Nanobody edits at a strand-rich site on a DUF2147 protein

A methionine lies on one of the β-strands of the target, a DUF2147 domain-containing protein from Candidatus Opimibacter skivensis. The site around it mixes aliphatic side chains with glycines, charged residues and short stretches of loop. The binder was a 114-residue nanobody, numbered sequentially along its chain.

Target sequence: MKTLLSTLIFFLMGLTSIYPQDYSLVGTWQGTKDGETGKFIFDKKGYAIMDQGGEKIGGKKYIAQGMTLKVIYDVNPTTDPKTIDFIIKKVDDDTEITRMVGIYKFVNEKTLILNLNTLDKVRPRKFDPHGEDQIVLSKIR

Starting nanobody: QVQLVETGGGLVQPGGSLRLSCTASGFTRGILLLTWYRQAPGKQRELVAVILVFIGRTNYTDSVRGRFTISRDNTKNMVYLQMNSLKPEDTAVYYCNVLGSESWGQGTQVTVSS

This is the structural model for those sequences.
């Protein structure tokens, strides 16, 4: 007579545990804004590449302003919202030059939303579809 | 090896407009971010606006949001800061810079005087 309540509690706890949104960032993601197309490329080794029209910036090694640099992406998928940092470092001595802090979410396996703060290293707290910080990306590989 | 030159400053009344230009000799490749800063007398240099060059994504500090616009002209390798509705507190020397550079140009003076 009272066993139905106990079964319902376990069933509801089981439902919350089947909430996996564990899509992979690894791959190539394309965004278009004002007629320009850019790509974010995340590799399995933790490097991020930005590609505009075949011009690649970042990754394991790129040269800017007389420095040899790399761009690492670092994520925490267990927070809400999930966090992502793009960390720009010198290759030679691993000195961190700067980072862009942000949040991300998957709309589905093929659609990624990024919010990046490039101004003051203050992590965005929420997504705003009308905000200037939101980047919508489609997976193409 | 990047040289940045700021131009377009001047004297303007409150409510006026100016357009600043940032010219970078010899490159648009390898730049992830281009940023405008300003420094008022007796204050530390502060960030004003940034553009993520490869996708054209922009951001602004709250004090200028809605009044200033950073943009890029791909055909001329130039970045602009359009400043509208200028206020006396916008008076500063304005600088552009790129990610990882510790060298600064001479800047361009903006003076907003009633």
């Amino acid at each position: 007579m009272k066993t139905l309540l106990s079964t319902l509690i376990f069933f509801l706890m089981g439902l919350t545990s089947i909430y996996p949104q564990d899509y992979s960032l690894v791959g190539t993601w394309q965004g278009t804004k004002d007629g320009e197309t850019g790509k974010f490329i995340f590799d399995k080794k933790g490097y991020a590449i930005m590609d505009q029209g075949g011009e690649k910036i970042g990754g394991k090694k790129y040269i800017a302003q007389g420095m040899t640099l790399k761009v690492i992406y670092d994520v925490n998928p267990t927070t809400d919202p999930k966090t992502i940092d793009f960390i720009i470092k010198k290759v030679d001595d691993d000195t961190e030059i700067t980072r862009m802090v942000g949040i991300y979410k998957f709309v589905n396996e093929k659609t990624l939303i990024l919010n990046l703060n490039t101004l003051d290293k203050v992590r965005p707290r929420k997504f705003d579809p009308h905000g200037e910080d939101q980047i919508v990306l489609s997976k193409i590989r | 090896q990047v040289q940045l030159v700021e131009t377009g400053g001047g004297l303007v009344q409150p409510g006026g407009s100016l357009r600043l230009s940032c010219t970078a000799s010899g490159f648009t490749r390898g730049i992830l971010l281009l940023t405008w800063y300003r420094q008022a007398p007796g204050k530390q240099r502060e960030l004003v606006a940034v553009i993520l060059v490869f996708i054209g994504r922009t951001n602004y500090t709250d004090s200028v949001r809605g009044r200033f616009t950073i943009s890029r002209d791909n055909t001329k390798n130039m970045v602009y800061l359009q400043m509208n509705s200028l206020k006396p507190e916008d008076t500063a020397v304005y600088y552009c810079n790129v990610l990882g550079s510790e060298s600064w140009g001479q800047g361009t003076q903006v003076t907003v005087s009633s």

All structures and binding effects were computed rather than measured, and they may be mistaken. Each design applied several edits to the best nanobody so far, called the reference, and was compared with it. The starting nanobody served as the first reference and had no reliable modelled pose.

1. The first design introduced T28F+G30S+I55P, two edits in CDR1 and one in CDR2. With no settled pose, the original residues had no assignable contacts. The predicted effect was negative, and the edits were dropped. The binder still could not be placed reliably, so no contact explained the decline.

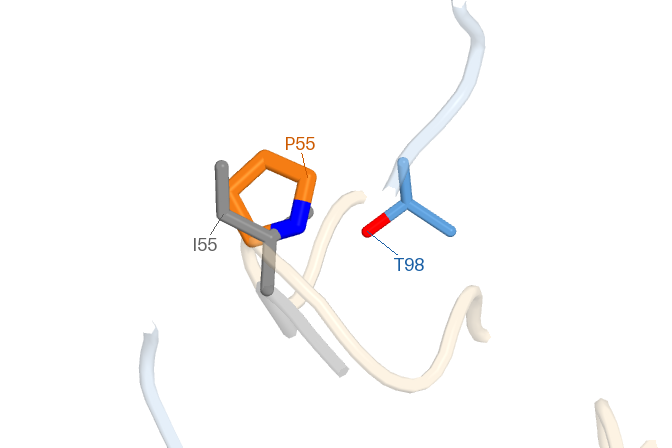
The I55P edit near target Thr98, with the old binder laid onto the new pose, the old side chain gray, the new one orange and target residues blue. Throughout, dashed lines are the polar contacts of just the one model drawn; the text goes by what most predictions agree on, which may be fewer bonds.

2. N59Y+S101Y replaced small polar residues in CDR2 and CDR3, neither with a known partner, by tyrosines. This design scored below the reference and was set aside. The added aromatic surface did not yield a defined pose.

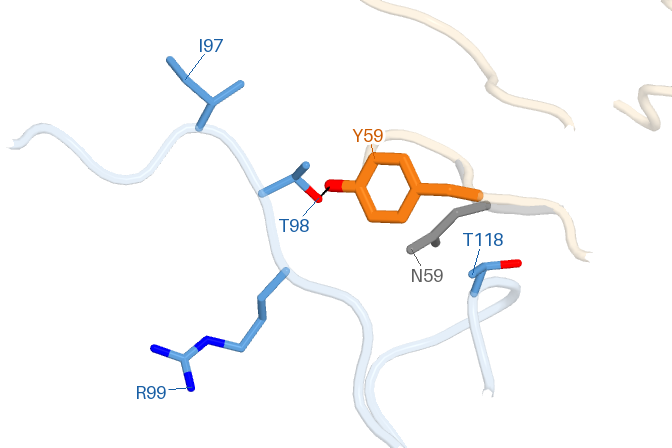
The N59Y edit with target Ile97, Thr98, Arg99 and Thr118, the old binder laid onto the new pose.

3. The same two residues, still without assigned contacts, took smaller replacements in N59L+S101T. The pair was predicted to be deleterious and was not kept. Placement again remained uncertain, leaving the cause unclear.

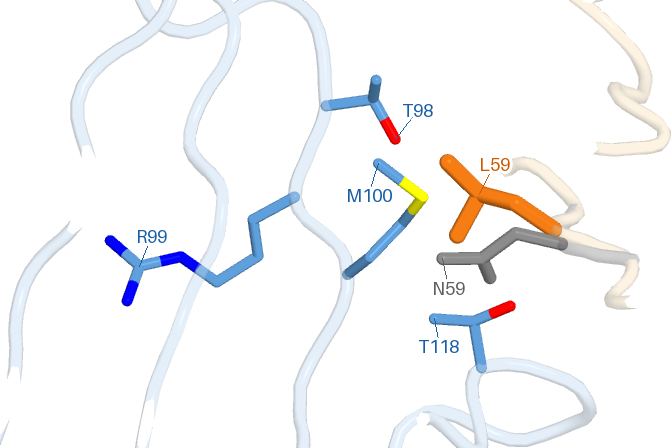
The N59L edit with target Thr98, Arg99, Met100 and Thr118, the old binder laid onto the new pose.

4. I31Q+V50H+I55V made one residue in CDR1 and one in CDR2 more polar, and shortened another in CDR2. None had a known contact beforehand. The result scored below the starting nanobody, which remained the reference. There was still no dependable interface to interpret.

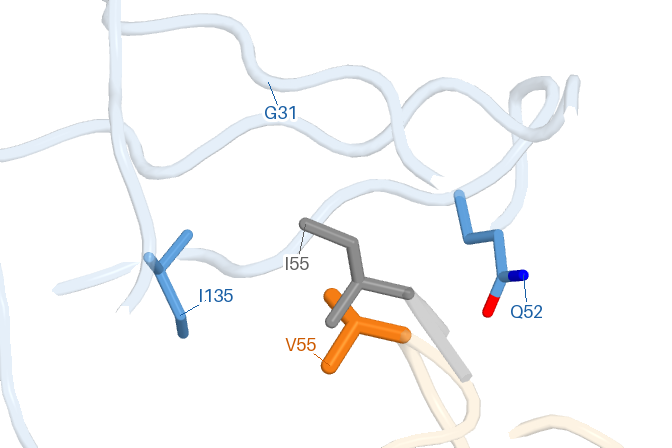
The I55V edit with target Gly31, Gln52 and Ile135.

5. L52F+V53P+R57L altered three CDR2 residues whose partners were likewise undefined. The predicted effect was strongly positive, and this design became the reference. A defined pose emerged, in which binder Phe52 rested on target Met50, Ile57 and Met100. Binder Leu57 lay against target Lys33 and Ile135, while binder Pro53 only grazed target Ile57. Removing an arginine from beside a lysine and a hydrophobic residue may have helped, although no edit was tested alone.

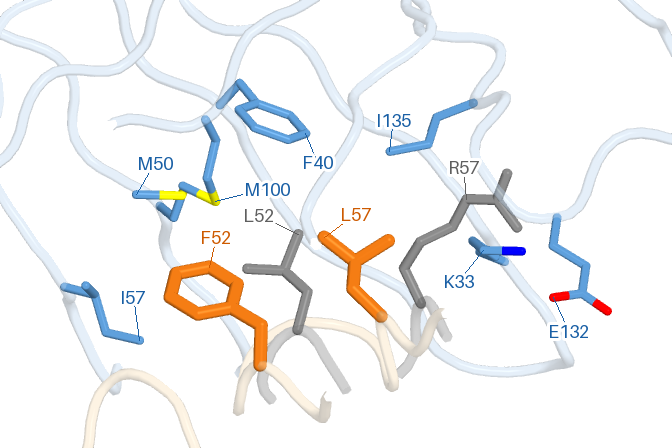
The R57L and L52F edits with target Lys33, Met50, Ile57, Met100 and Ile135.

6. P53V+I55L restored the valine and changed the branching of a nearby side chain. Binder Pro53 had scarcely reached target Ile57, while binder Ile55 had contacted target Glu36 and Thr37 and formed a backbone hydrogen bond to target Gln52. The design scored far above the reference and replaced it. Binder Val53 now packed against target Ile57, and binder Leu55 kept the earlier contacts while adding target Gly31, Thr32 and Lys33. CDR1 also shifted, losing contacts with target Tyr62 and Gln65 and gaining others with Met50, Glu55 and Thr118. Closer packing by CDR2 was a plausible reason for the gain.

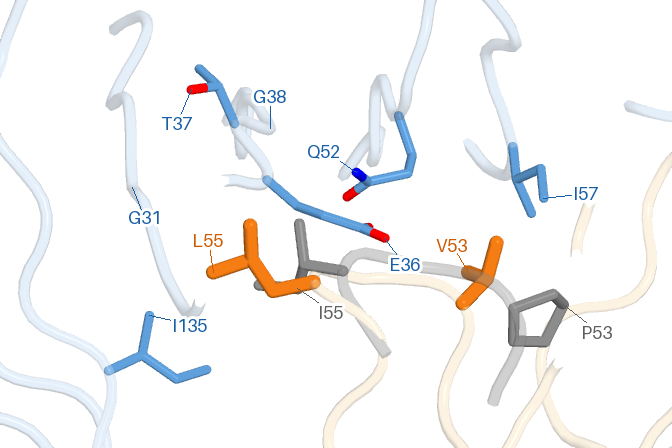
The I55L and P53V edits with target Gly31, Glu36, Thr37, Gln52 and Ile57.

7. G30K+L57F enlarged binder Gly30, whose backbone was hydrogen-bonded to target Glu55, and binder Leu57, which touched target Lys33 and Ile135. These edits were predicted to be strongly deleterious and were discarded. The lysine lost the hydrogen bond and made only glancing contacts. The phenylalanine added target Asp133, but binder Leu32, Val53 and Phe54 lost their packing on target Met50, Ile57 and Ile135, respectively. Despite a few new contacts nearby, the extra bulk may have unseated the hydrophobic centre of the interface.

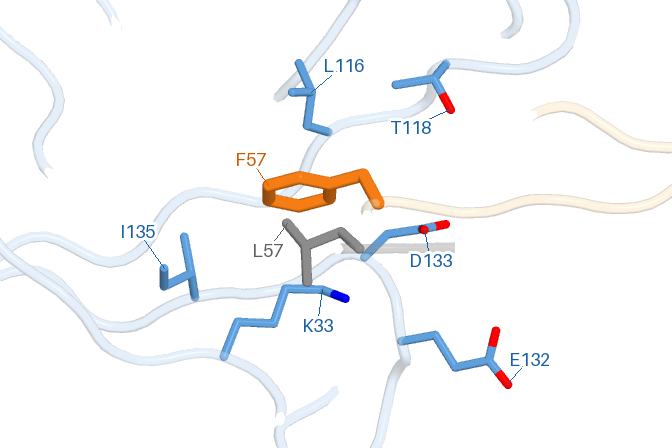
The L57F edit with target Lys33, Asp133 and Ile135.

8. G30F+L55R changed the same glycine, still bonded to target Glu55, together with binder Leu55, which lay across target Gly31 to Lys33, Glu36 and Thr37. The predicted effect was large and negative, so the reference stood. No reliable pose survived. A ring may have crowded CDR1, or a positive charge may have been poorly suited to a place beside target Lys33.

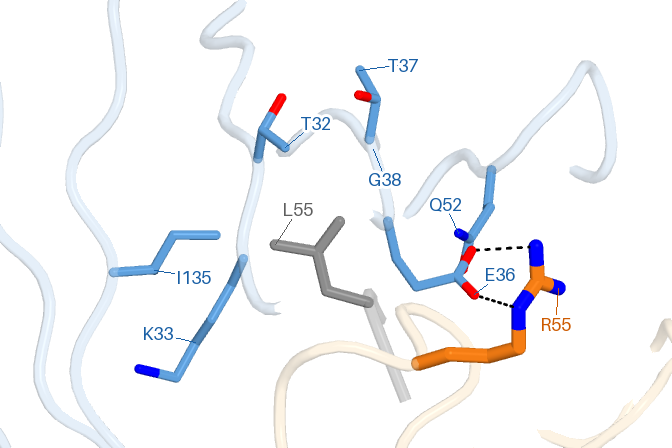
The L55R edit with target Lys33, Glu36, Thr37 and Gln52.

9. F52L+L57H returned to CDR2, where binder Phe52 contacted target Met50, Met100, Leu116 and Thr118, and binder Leu57 contacted target Lys33 and Ile135. The pair was predicted to be beneficial and was carried forward. The smaller binder Leu52 retained both methionines. Binder His57 packed against target Leu116, Asp133 and Ile135 and hydrogen-bonded to the Asp133 backbone, while binder Asn59 gained a hydrogen bond to the backbone of target Leu116. These polar contacts may have outweighed the lost packing, since histidine offers hydrogen bonding that leucine and phenylalanine side chains cannot.

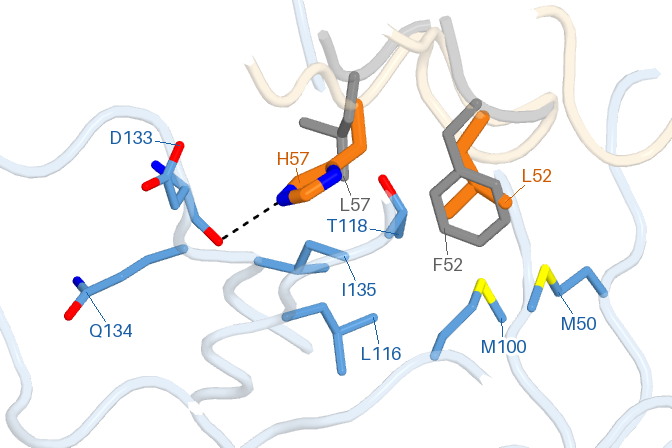
The L57H and F52L edits with target Met50, Met100, Leu116, Asp133 and Ile135.

10. In the binder, F27L+L33D+L99M replaced Phe27, backbone-bonded to target Gln65; Leu33, resting on target Met100; and the CDR3 residue Leu99, set against target Ile88, Ile97 and Thr98. The design scored far below the reference and was rejected. Neither binder Leu27 nor Asp33 held a steady contact, and binder Met99 lost target Ile97. The binder's N-terminus also let go of target Gln65. A carboxylate in a formerly hydrophobic contact was a likely cost, though not an isolated one.

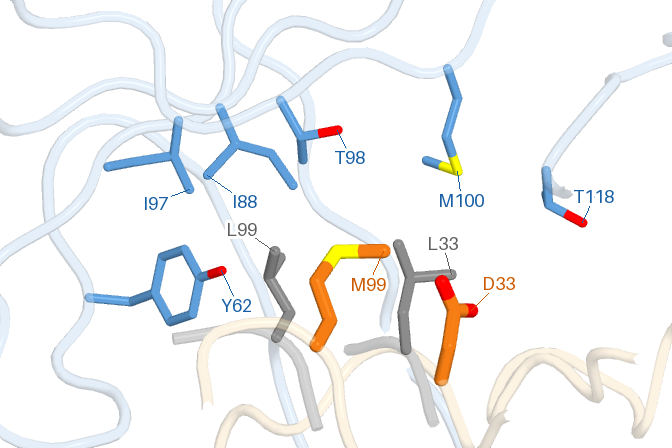
The L99M and L33D edits with target Ile88, Ile97, Thr98 and Met100.

11. R29V+L55Q exchanged binder Arg29, which only brushed target Glu55 and Gln65, and binder Leu55, which covered target Gly31 to Lys33 and Thr37. A strongly negative effect was predicted, and neither edit was kept. The pose became undefined. Because the arginine had made so little contact, the polar replacement for leucine was the more likely cause.

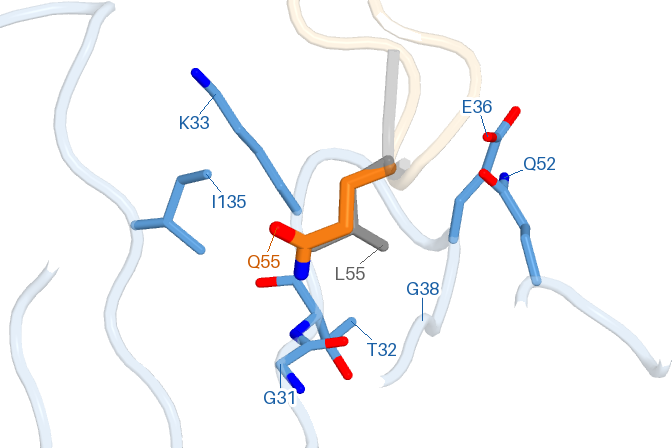
The L55Q edit with target Gly31, Thr32, Lys33 and Gln52.

12. V53T+L99F modified binder Val53, packed against target Gln52 and Ile57, and binder Leu99, packed against target Ile88, Ile97 and Thr98. The combination was predicted to be neutral, leaving the reference unchanged. Threonine, similar in shape to valine, kept the same partners. The phenylalanine additionally reached target Ala64 and Leu69, but losses elsewhere, including that of binder Leu32 on target Ile88, may have offset this.

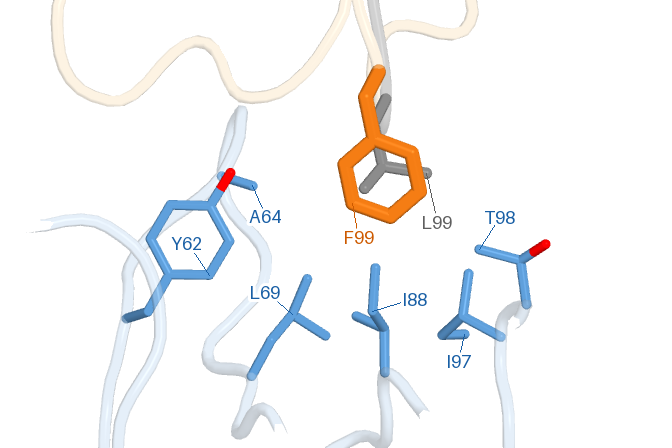
The L99F edit with target Ala64, Leu69, Ile88, Ile97 and Thr98.

13. F54Y+L55T placed hydroxyl groups at adjacent CDR2 positions. Binder Phe54 had sat among target Gly38, Lys39, Phe40, Met50, Ile135 and Leu137, and binder Leu55 along target Gly31 to Lys33 and Thr37. The design scored far below the reference and went no further. It could no longer be placed with confidence. The largely nonpolar pocket may have offered tyrosine's hydroxyl no partner, and threonine may have been too short to replace leucine.

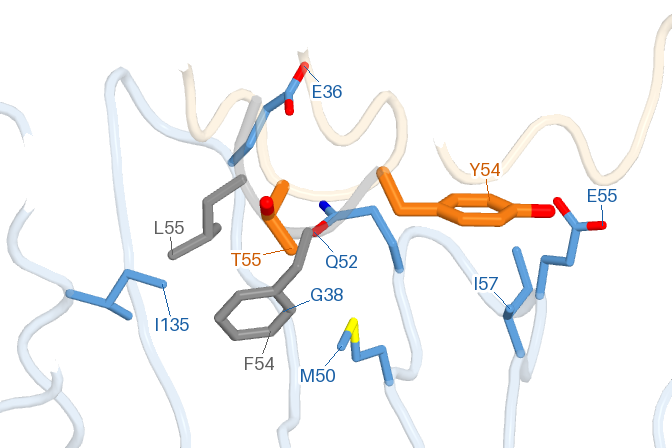
The F54Y and L55T edits with target Gly38, Met50, Gln52 and Ile135, the variant laid onto the earlier design's pose.

14. L55E+L99Y replaced two binder leucines, one lying on target Gly31 to Lys33 and Thr37, the other on target Ile88, Ile97 and Thr98. The edits were predicted to be highly deleterious and were abandoned. The pose was lost again. Target Lys33 might have complemented a glutamate, but target Glu36 was also close, and burying a charge against the strand was probably costly. The tyrosine's share could not be separated.

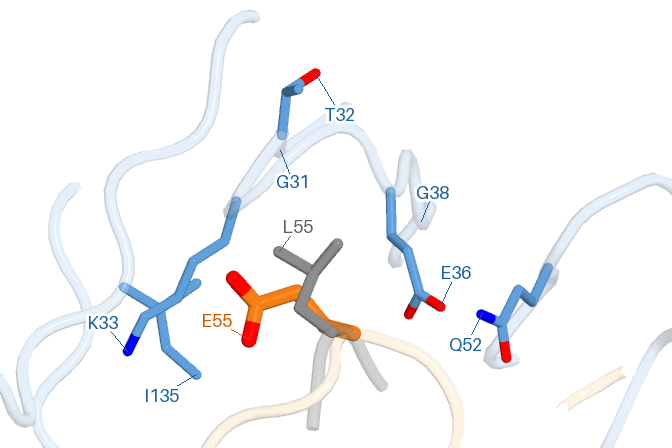
The L55E edit with target Gly31, Lys33, Glu36 and Gln52.

15. F27L+L34K changed two CDR1 residues: Phe27, with its backbone bond to target Gln65, and Leu34, with no steady partner. This design scored above the reference and took its place. Binder Leu27 kept the hydrogen bond and also packed on target Gln65, whereas binder Lys34 made no stable contact. The added packing may have helped, but two contacts were lost elsewhere and an indirect effect of the lysine remained possible. F27L had also appeared in design 10, suggesting that the accompanying edits caused that decline.

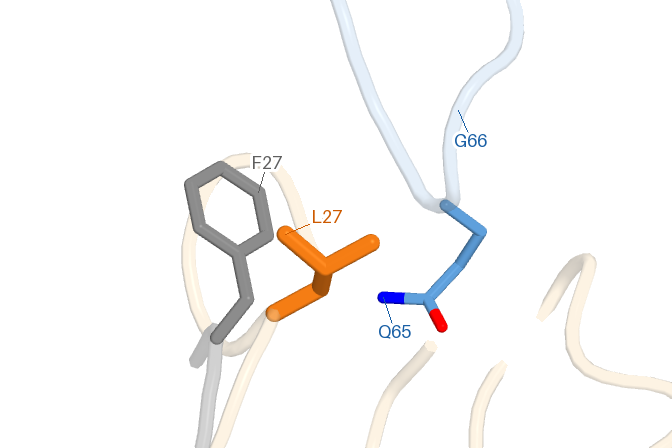
The F27L edit with target Gln65 and Gly66.

16. L33S+L55G+G100Y shortened binder Leu33, then resting on target Thr118, and removed the side chain of binder Leu55 from target Gly31 to Lys33 and Thr37. It also enlarged binder Gly100, which lightly touched target Gln65 and Met67. The predicted effect was strongly negative, and the reference was retained. No dependable pose remained, perhaps because two packing side chains were lost as a bulky one entered CDR3.

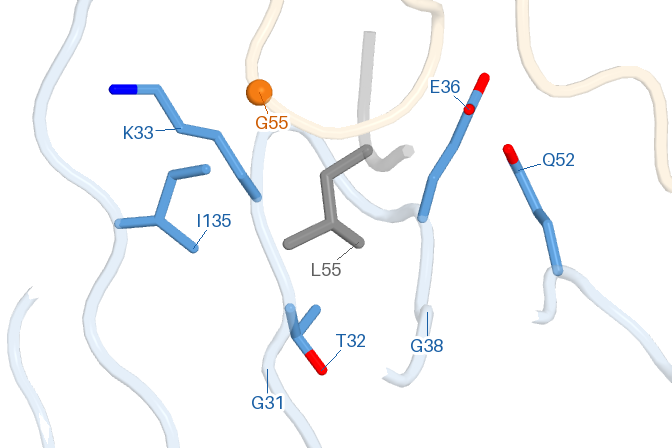
The L55G edit with target Gly31, Thr32, Lys33 and Gln52.

Design 15 was the best overall, scoring far above the start with a confidently modelled interface. Positions 52 and 53 had reverted, so its net edits were F27L+L34K+I55L+R57H.

Final nanobody: QVQLVETGGGLVQPGGSLRLSCTASGLTRGILLKTWYRQAPGKQRELVAVILVFLGHTNYTDSVRGRFTISRDNTKNMVYLQMNSLKPEDTAVYYCNVLGSESWGQGTQVTVSS

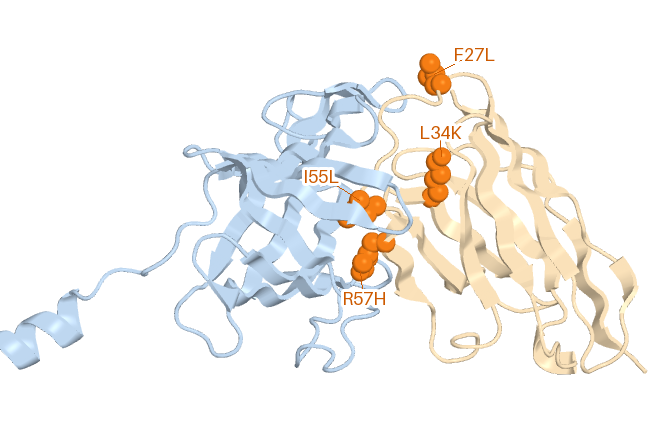
The whole final complex, with the target pale blue, the binder pale orange and side chains that differ from the start as orange spheres.

The predictions favored a hydrophobic CDR2 laid across the target's strands. Binder Phe54 occupied the pocket between target Gly38, Phe40, Met50, Ile135 and Leu137, while binder Leu32, Leu52 and Val53 also gathered on target Met50. Position 55 favored leucine, whose nonpolar side chain covered target Gly31 to Lys33 and Thr37 while its backbone bonded to target Gln52. Binder Leu33, Leu47 and Val50 covered the target loop at Thr118 and Leu119. Position 99 suited leucine against target Ile88 and Ile97, with phenylalanine apparently tolerated.

Around this centre, the models favored specific polar contacts. Binder His57 bonded to the backbone of target Asp133, binder Asn59 bonded to target Leu116 and Thr118, and framework Arg72 formed a salt bridge with target Glu36. The backbones of binder Val2 and Leu27 held target Gln65, and that of binder Gly30 held target Glu55.

The predictions argued most consistently against charged, polar or very small replacements for binder Leu55, each of which came with loss of the pose. They also disfavored larger residues at binder position 30, polar ones at 33 and, more tentatively, tyrosine at 54 and arginine or phenylalanine at 57. Since every design combined edits, these preferences remained inferences.